# Designing a minibinder for the helix and strand edge of a KH domain

A lone phenylalanine, set on a helix beside a glutamine and two aspartates, is the only aromatic residue at this site on the K Homology domain-containing protein from Emiliania huxleyi. Next to that helix runs a strand of basic and hydrophobic residues.

Target sequence: PRVLKLLFPHNSCGVVMGRGGEFIRQLITATGASVRISQPSEMIVATQERVVTISGNVAAVDAAQDAIFQRM

Starting minibinder, 83 residues: MSEVEKVLDEIEKKSKNETVKFAIESFLRQYRRGRNLIVYVPDDDVDLRLAYDGKKVRIEFVLYDAEGDGEILEKIRKEIEKQ

Structure prediction before any mutation:
Amino acid sequence: PRVLKLLFPHNSCGVVMGRGGEFIRQLITATGASVRISQPSEMIVATQERVVTISGNVAAVDAAQDAIFQRM
Amino acid sequence: MSEVEKVLDEIEKKSKNETVKFAIESFLRQYRRGRNLIVYVPDDDVDLRLAYDGKKVRIEFVLYDAEGDGEILEKIRKEIEKQ
């Protein structure tokens, strides 16, 4: 398995979550990847970035990453 | 291939850290698709940050130990600064 970490501005994390977390749950189901977003309390304060961690096989991670960016 | 892609490909080929290699591969896939992104690798020896903002690529790192990828990254940082 592979792990990829992306940084998103705190204000952009709503896009990854979707309303009520619907997008991130759908993304996990569709790709098989594990996708987590750090809590606001875990934010990188200096830059106000949160960490999105994507884990899975190479194809799952690539698909999840691509889907996130297509939504943006 | 742009100079940025050549530099990142060299780091990827020389790195012994599979997380760094995968991060670079993943960054390049999205970079080539024209996506702005920041890939982050927290590591025991080095924190690595790869960022593309639509105009330039930033390769930033903090060395906690001079071993492993830290040596490769430092050499490449110096090479980039010559340009």

Every structure and every effect on binding described here comes from computation, not from experiment.

In the starting design, the binder's second helix lays Phe22, Ser26, Arg29, Gln30 and Arg33 across the target. Binder Arg35 and Leu37 rest against target Phe69. The binder's first strand pairs with the target's strand through the backbones of Ile38 and Tyr40, and binder Arg49 reaches over from the second strand.

## The salt bridges and the binder's second helix

The first design changes binder arginine 35 to leucine and arginine 49 to leucine. It is predicted to bind far worse. The arginines form salt bridges with target Asp66 and Glu49, respectively, and Arg35 also lies against target Phe69. With the leucines, no reliable bound arrangement emerges. Lost charge pairing is a likely cause, though the two changes cannot be separated here.

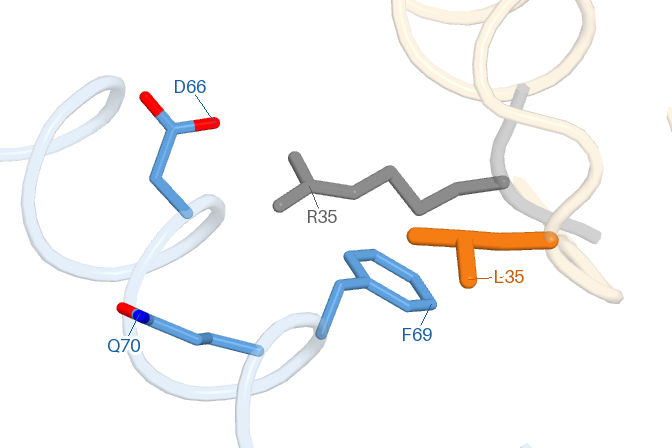
Binder arginine 35 to leucine, with the old side chain gray, the new one orange, and target Asp66, Phe69 and Gln70 blue. Here and below, any dashes link polar atoms that lie close in one sampled model; a bond that most other predictions lack is treated as absent in the text.

Changing binder phenylalanine 22 to tryptophan is predicted to weaken binding greatly. Phe22 nestles among target Arg2, Val3, Val58 and Val61, whereas the tryptophan design cannot be placed with confidence. The larger double ring may not fit this patch.

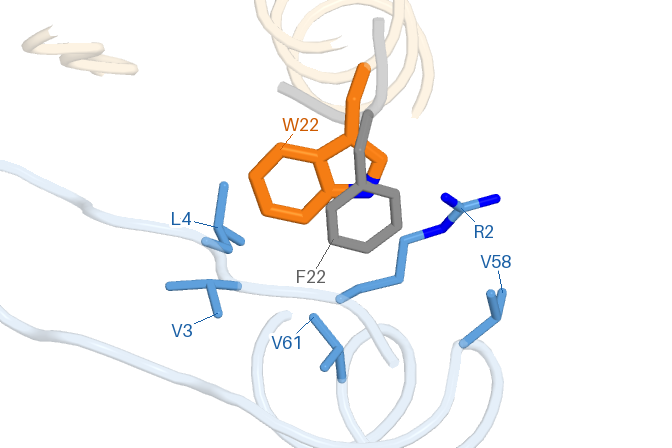
Binder phenylalanine 22 to tryptophan, with target Arg2, Val3, Leu4, Val58 and Val61.

Binder glutamine 30 to asparagine leaves predicted binding about the same. Gln30 lies against target Gln65 and Phe69. Asn30 still touches Phe69 and forms a hydrogen bond to Gln65, so the shorter amide seems an adequate substitute in this setting. The change is not kept.

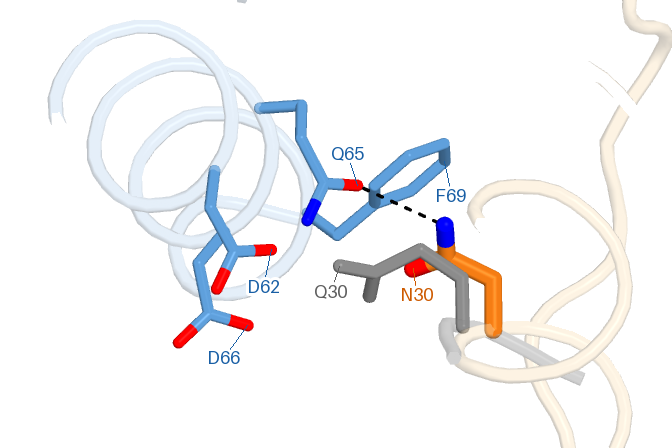
Binder glutamine 30 to asparagine, beside target Asp62, Gln65, Asp66 and Phe69.

With serine 26 changed to aspartate, the binder is predicted to bind worse. Asp26 retains the serine's contact with target Leu4 and adds a salt bridge to target Arg2. Elsewhere, binder Tyr40 gains target Val51, but binder Phe22 loses target Val3. The new ion pair may not repay the cost of putting a charge beside a hydrophobic patch.

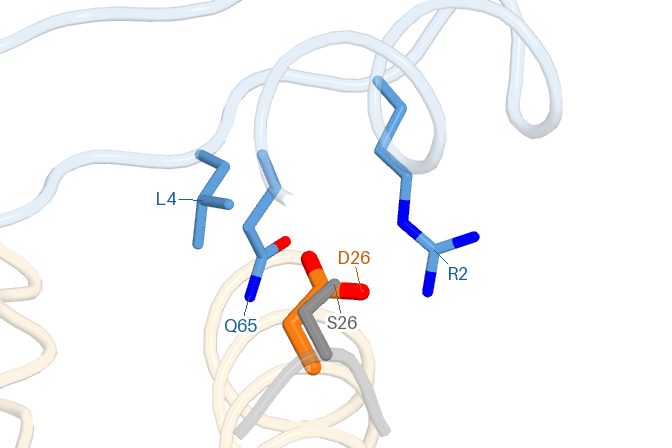
Binder serine 26 to aspartate, with target Arg2, Leu4 and Gln65.

The next design combines binder phenylalanine 22 to glutamine with glutamine 30 to asparagine, and the pair is predicted to destabilize the complex. Gln22 touches target Arg2 and hydrogen bonds to the backbone of target Pro1 and Val3, but gives up Val58 and Val61. Asn30 behaves as before, while binder Glu25 and Tyr40 pick up target Arg2 and Val51, respectively. Since Asn30 alone makes little difference, the missing hydrophobic ring is the likelier cause.

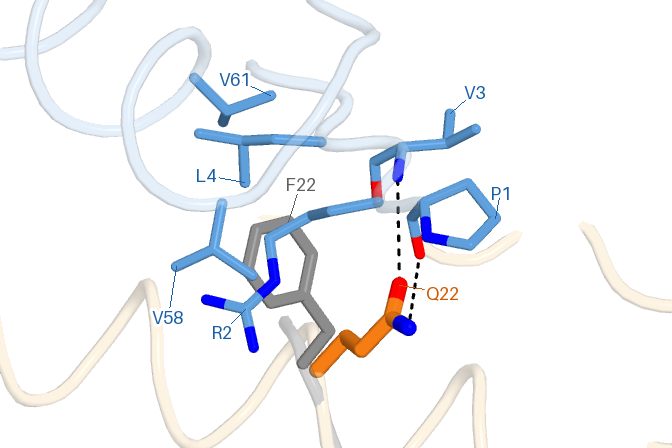
Binder phenylalanine 22 to glutamine, with target Pro1, Arg2, Val3, Val58 and Val61.

## A loop outside the contact surface

Changing binder aspartate 65 to asparagine is predicted to strengthen binding. Neither residue makes a lasting contact with the target from this loop. The change removes a negative charge, but the contacts do not explain the gain. Asn65 is carried forward in the best design so far.

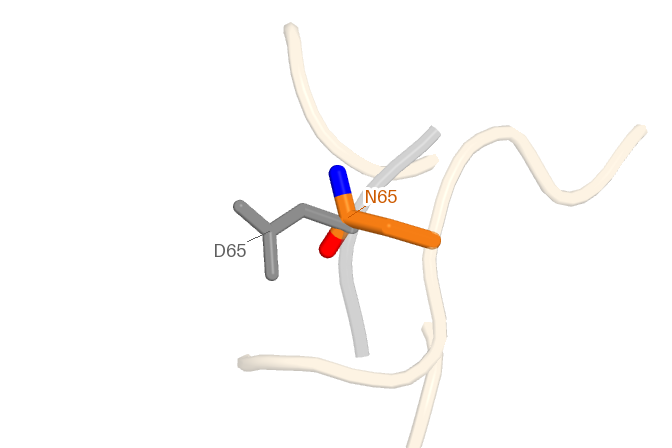
Binder aspartate 65 to asparagine, with no target residue close enough to be drawn.

## Along the target's strands

Together, binder phenylalanine 22 to methionine and serine 26 to isoleucine are predicted to weaken binding. Met22 keeps target Arg2 and Val61 but loses Val3 and Val58, while Ile26 touches target Gln65 as well as Leu4. Among other shifts, binder Arg35 loses its salt bridge to target Asp66, and binder Val39 leaves target Leu4. Thinner coverage of the valines may contribute, although neither change is tested alone.

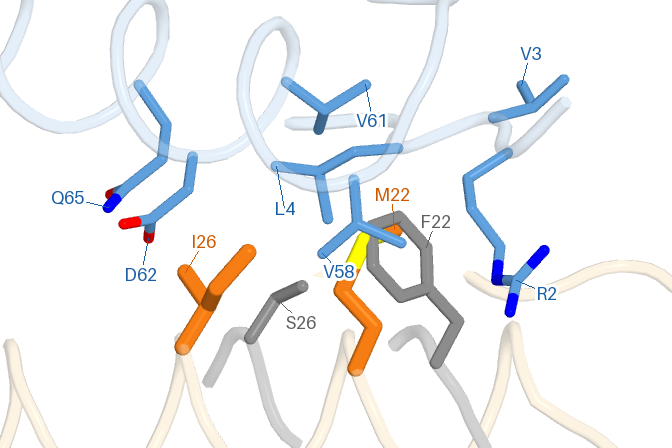
Binder phenylalanine 22 to methionine and serine 26 to isoleucine, with target Arg2, Val3, Leu4, Val58, Val61 and Gln65.

In the binder's first strand, isoleucine 38 to valine has no appreciable effect on predicted binding. Both residues make a backbone hydrogen bond with target Leu7 and rest against it, so isoleucine's extra carbon appears dispensable. The best design so far retains Ile38.

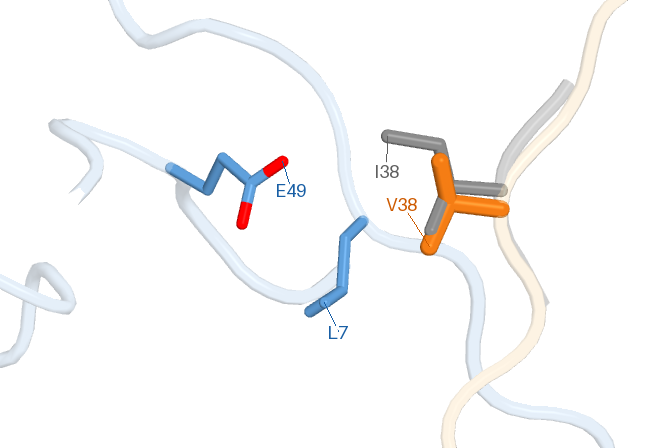
Binder isoleucine 38 to valine, beside target Leu7 and Glu49.

Binder arginine 49 to aspartate is predicted to destabilize the complex severely. The salt bridge to target Glu49 disappears, and Asp49 finds no lasting partner. Binder Arg29 replaces Arg35 in pairing with target Asp66, and binder Glu25 comes close to the like-charged target Asp62. Trading attraction to Glu49 for possible repulsion probably accounts for much of the loss.

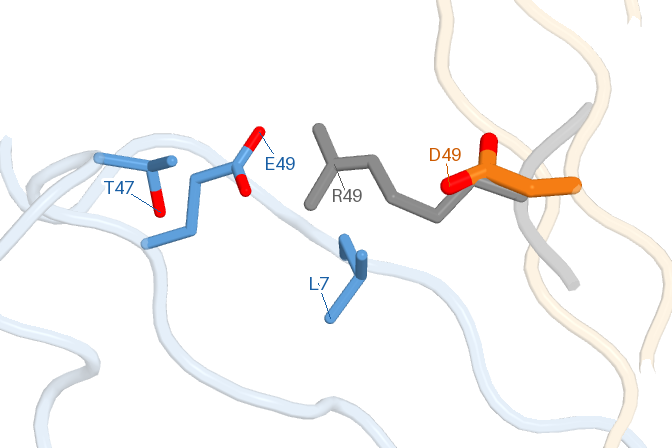
Binder arginine 49 to aspartate, with target Leu7, Thr47 and Glu49.

## Between the target's helix and strand

A design changing binder leucine 37 to phenylalanine is predicted to bind much worse. Either side chain contacts target Phe69, but with Phe37, nearby binder Val39 no longer meets target Leu4. The bulky, rigid ring may keep the binder's strand from settling against the target.

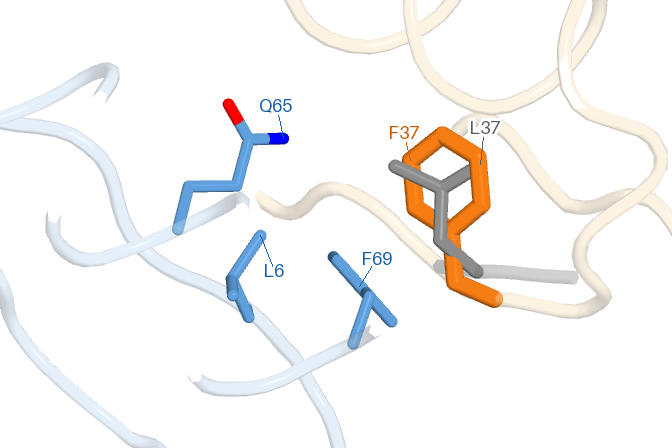
Binder leucine 37 to phenylalanine, with target Leu6, Gln65 and Phe69.

Changing binder serine 26 to glycine along with valine 39 to serine is predicted to weaken binding sharply. Both original residues touch target Leu4, and without them the model finds no dependable complex. Glycine can loosen a helix, and serine offers less hydrophobic surface than valine, so either change or both could be responsible.

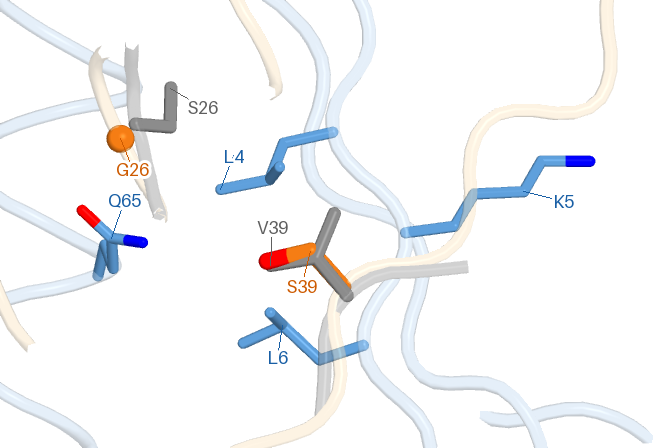
Binder valine 39 to serine and serine 26 to glycine, with target Leu4, Lys5, Leu6 and Gln65.

## The face of the target's helix

Binder glutamine 30 to isoleucine is predicted to destabilize the complex greatly. Gln30 sits against target Gln65 and Phe69, but the new design's position is too uncertain to assign contacts. Given the earlier tolerance of asparagine, this spot may suit a polar amide better than a branched hydrocarbon.

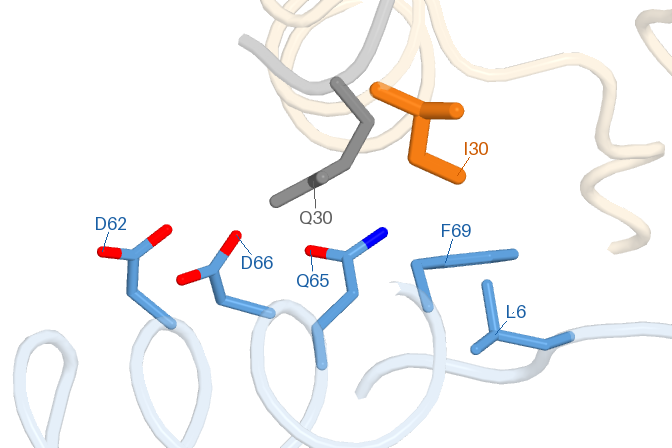
Binder glutamine 30 to isoleucine, laid onto the earlier design's pose, with target Leu6, Asp62, Gln65, Asp66 and Phe69.

The next design changes binder arginine 29 to methionine and arginine 49 to methionine, and it is predicted to bind far worse. The arginines pair with target Asp62 and Glu49, respectively, and the methionine version has no convincing docked structure. Methionine is long and flexible but neutral, which suggests that charge matters at one or both positions.

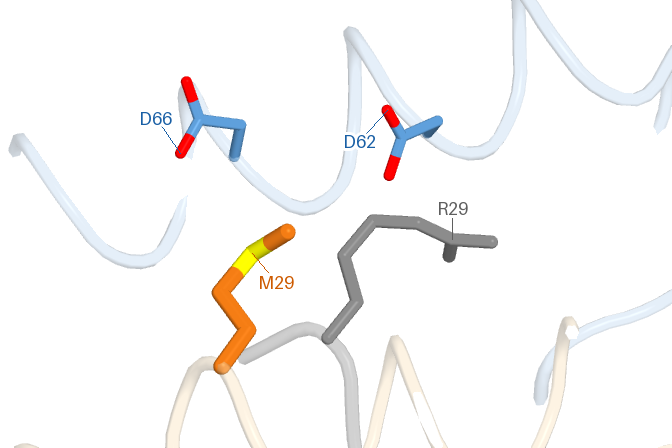
Binder arginine 29 to methionine, facing target Asp62 and Asp66.

When binder leucine 37 changes to glutamine, predicted binding holds about level. Contact with target Phe69 gives way to a hydrogen bond with target Gln65, apparently an even trade. The position seems to accept a flexible polar side chain more readily than an aromatic ring. Leu37 stays.

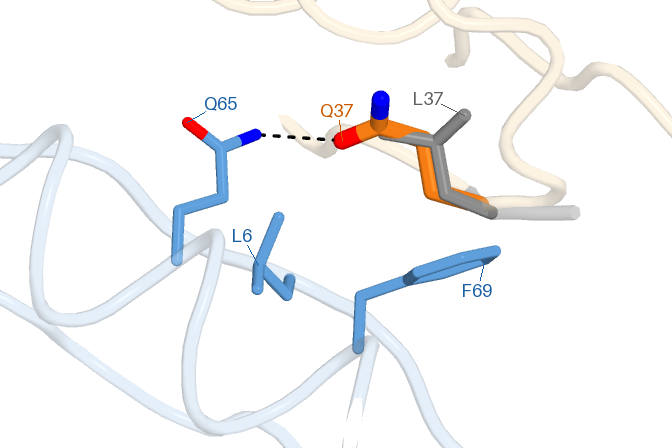
Binder leucine 37 to glutamine, with target Leu6, Gln65 and Phe69.

Binder arginine 29 to leucine is predicted to weaken binding. The salt bridge to target Asp62 is gone, and Leu29 only grazes Asp62 and Gln65. Binder Tyr40 gains contact with target Val51, which seems too little to compensate. This acidic stretch of helix probably favors arginine's charge and reach.

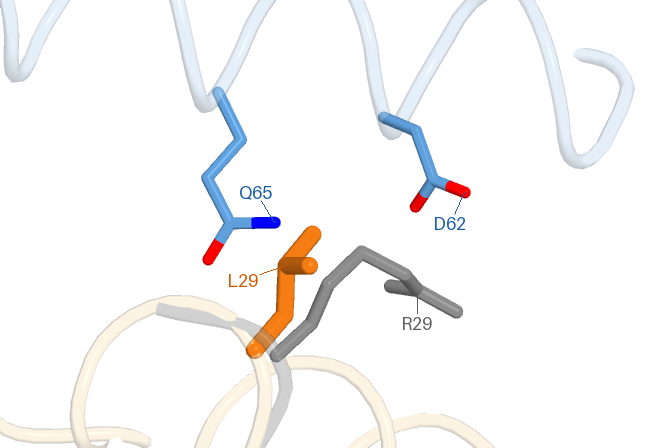
Binder arginine 29 to leucine, near target Asp62 and Gln65.

## The paired strands

With tyrosine 40 changed to glutamate, the binder is predicted to bind much worse. Tyr40 makes a backbone hydrogen bond with target Lys5 and lies across Lys5 and Leu7. Although glutamate could in principle pair with the lysine, no trustworthy placement results. The ring's broad packing surface is probably what is missed.

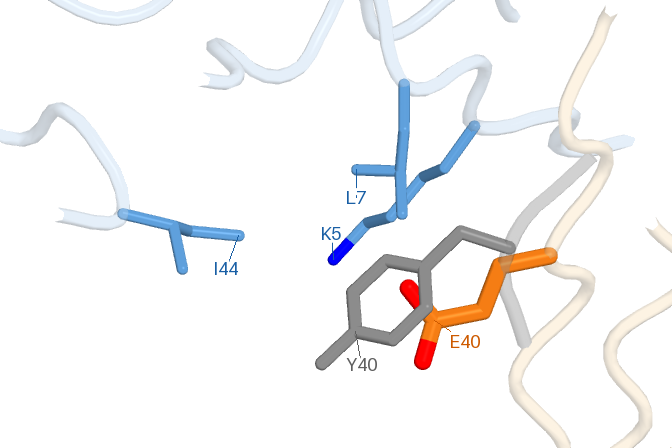
Binder tyrosine 40 to glutamate, with target Lys5, Leu7 and Ile44.

Changing binder isoleucine 38 to threonine is predicted to strengthen binding greatly. Thr38 keeps the same backbone hydrogen bond and packing with target Leu7. The differences appear on the binder's helix, where Ser26 and Gln30 gain hydrogen bonds to target Gln65, and Arg29 takes over from binder Arg35 in pairing with target Asp66. Because similarly shaped valine has little effect, the hydroxyl is probably responsible, though the local contacts do not show how. Thr38 joins Asn65 in the best design so far.

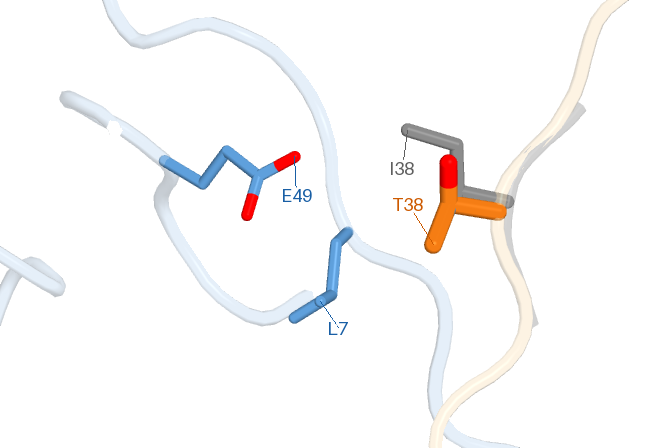
Binder isoleucine 38 to threonine, beside target Leu7 and Glu49.

## Around target Gln65

Binder glutamine 30 to asparagine, now made alongside Thr38 and Asn65, is predicted to destabilize the complex. Here Gln30 hydrogen bonds to both target Gln65 and Asp66, whereas Asn30 keeps only the Gln65 bond and the contact with target Phe69. Binder Ser26 also loses its bond to Gln65, although binder Arg35 regains Asp66. The once neutral shortening may cost more now that there is a hydrogen bond network to disturb.

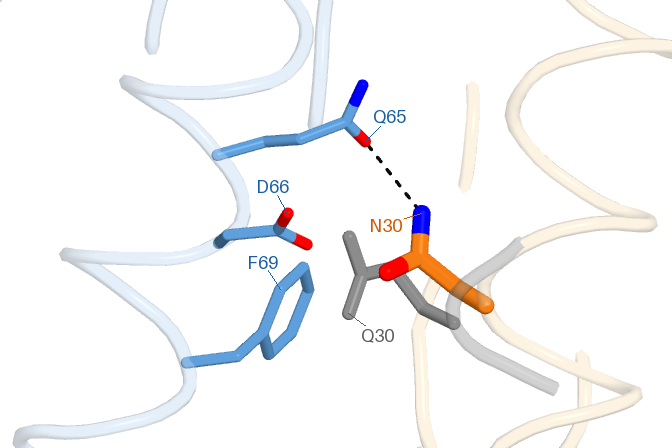
Binder glutamine 30 to asparagine, with target Gln65, Asp66 and Phe69.

Binder serine 26 to asparagine, combined with glutamine 30 to asparagine, is predicted to stabilize the complex. Like the serine, Asn26 touches target Leu4 and hydrogen bonds to target Gln65. Asn30 retains only its bond to Gln65, and binder Arg35 again pairs with target Asp66. The preceding design differs only at position 26, so Asn26 makes the difference when Asn30 is present, perhaps by reaching Gln65 where serine no longer does. Both changes are kept.

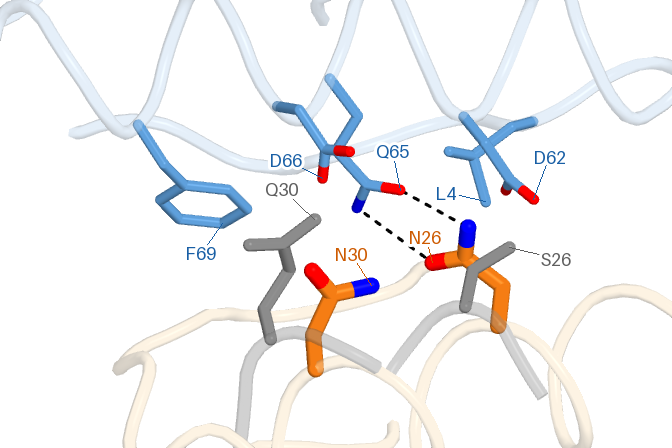
Binder glutamine 30 to asparagine and serine 26 to asparagine, with target Leu4, Asp62, Gln65, Asp66 and Phe69.

## The whole interface

This last design is the best overall and is predicted to bind far better than the start, with a confidently modelled interface. It carries serine 26 to asparagine, glutamine 30 to asparagine, isoleucine 38 to threonine and aspartate 65 to asparagine.

Final sequence: MSEVEKVLDEIEKKSKNETVKFAIENFLRNYRRGRNLTVYVPDDDVDLRLAYDGKKVRIEFVLYNAEGDGEILEKIRKEIEKQ

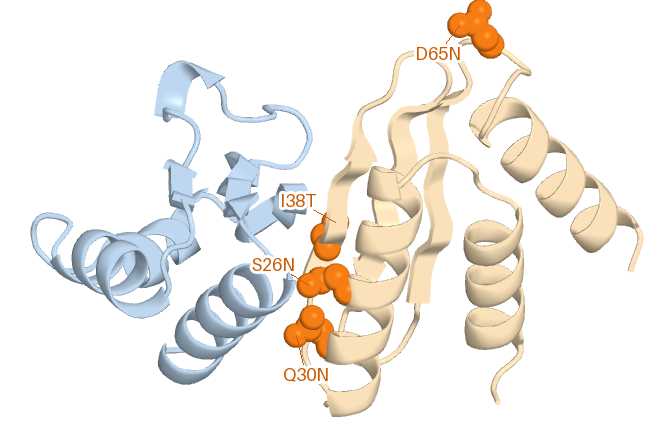
The final complex, with the target pale blue, the binder pale orange and the side chains that differ from the start as orange spheres.

The predictions favor a binder with Phe22 on the target's valine patch, Tyr40 across target Lys5 and Leu7, and Val39 left against target Leu4. They favor arginines facing the target's acids, most clearly at binder position 49 opposite Glu49 and position 29 opposite Asp62, with binder Arg33 and Arg35 meeting target Asp66. Small, neutral polar side chains complete the binder: threonine at 38 in the paired strand, asparagines together at 26 and 30 around target Gln65, and asparagine at 65 outside the interface.

On the binder, the predictions disfavor acidic residues at 26, 40 and 49, tryptophan or glutamine at 22, leucine at 29 and isoleucine at 30. Beside target Phe69, they allow leucine or glutamine at binder position 37, but argue against a second phenylalanine.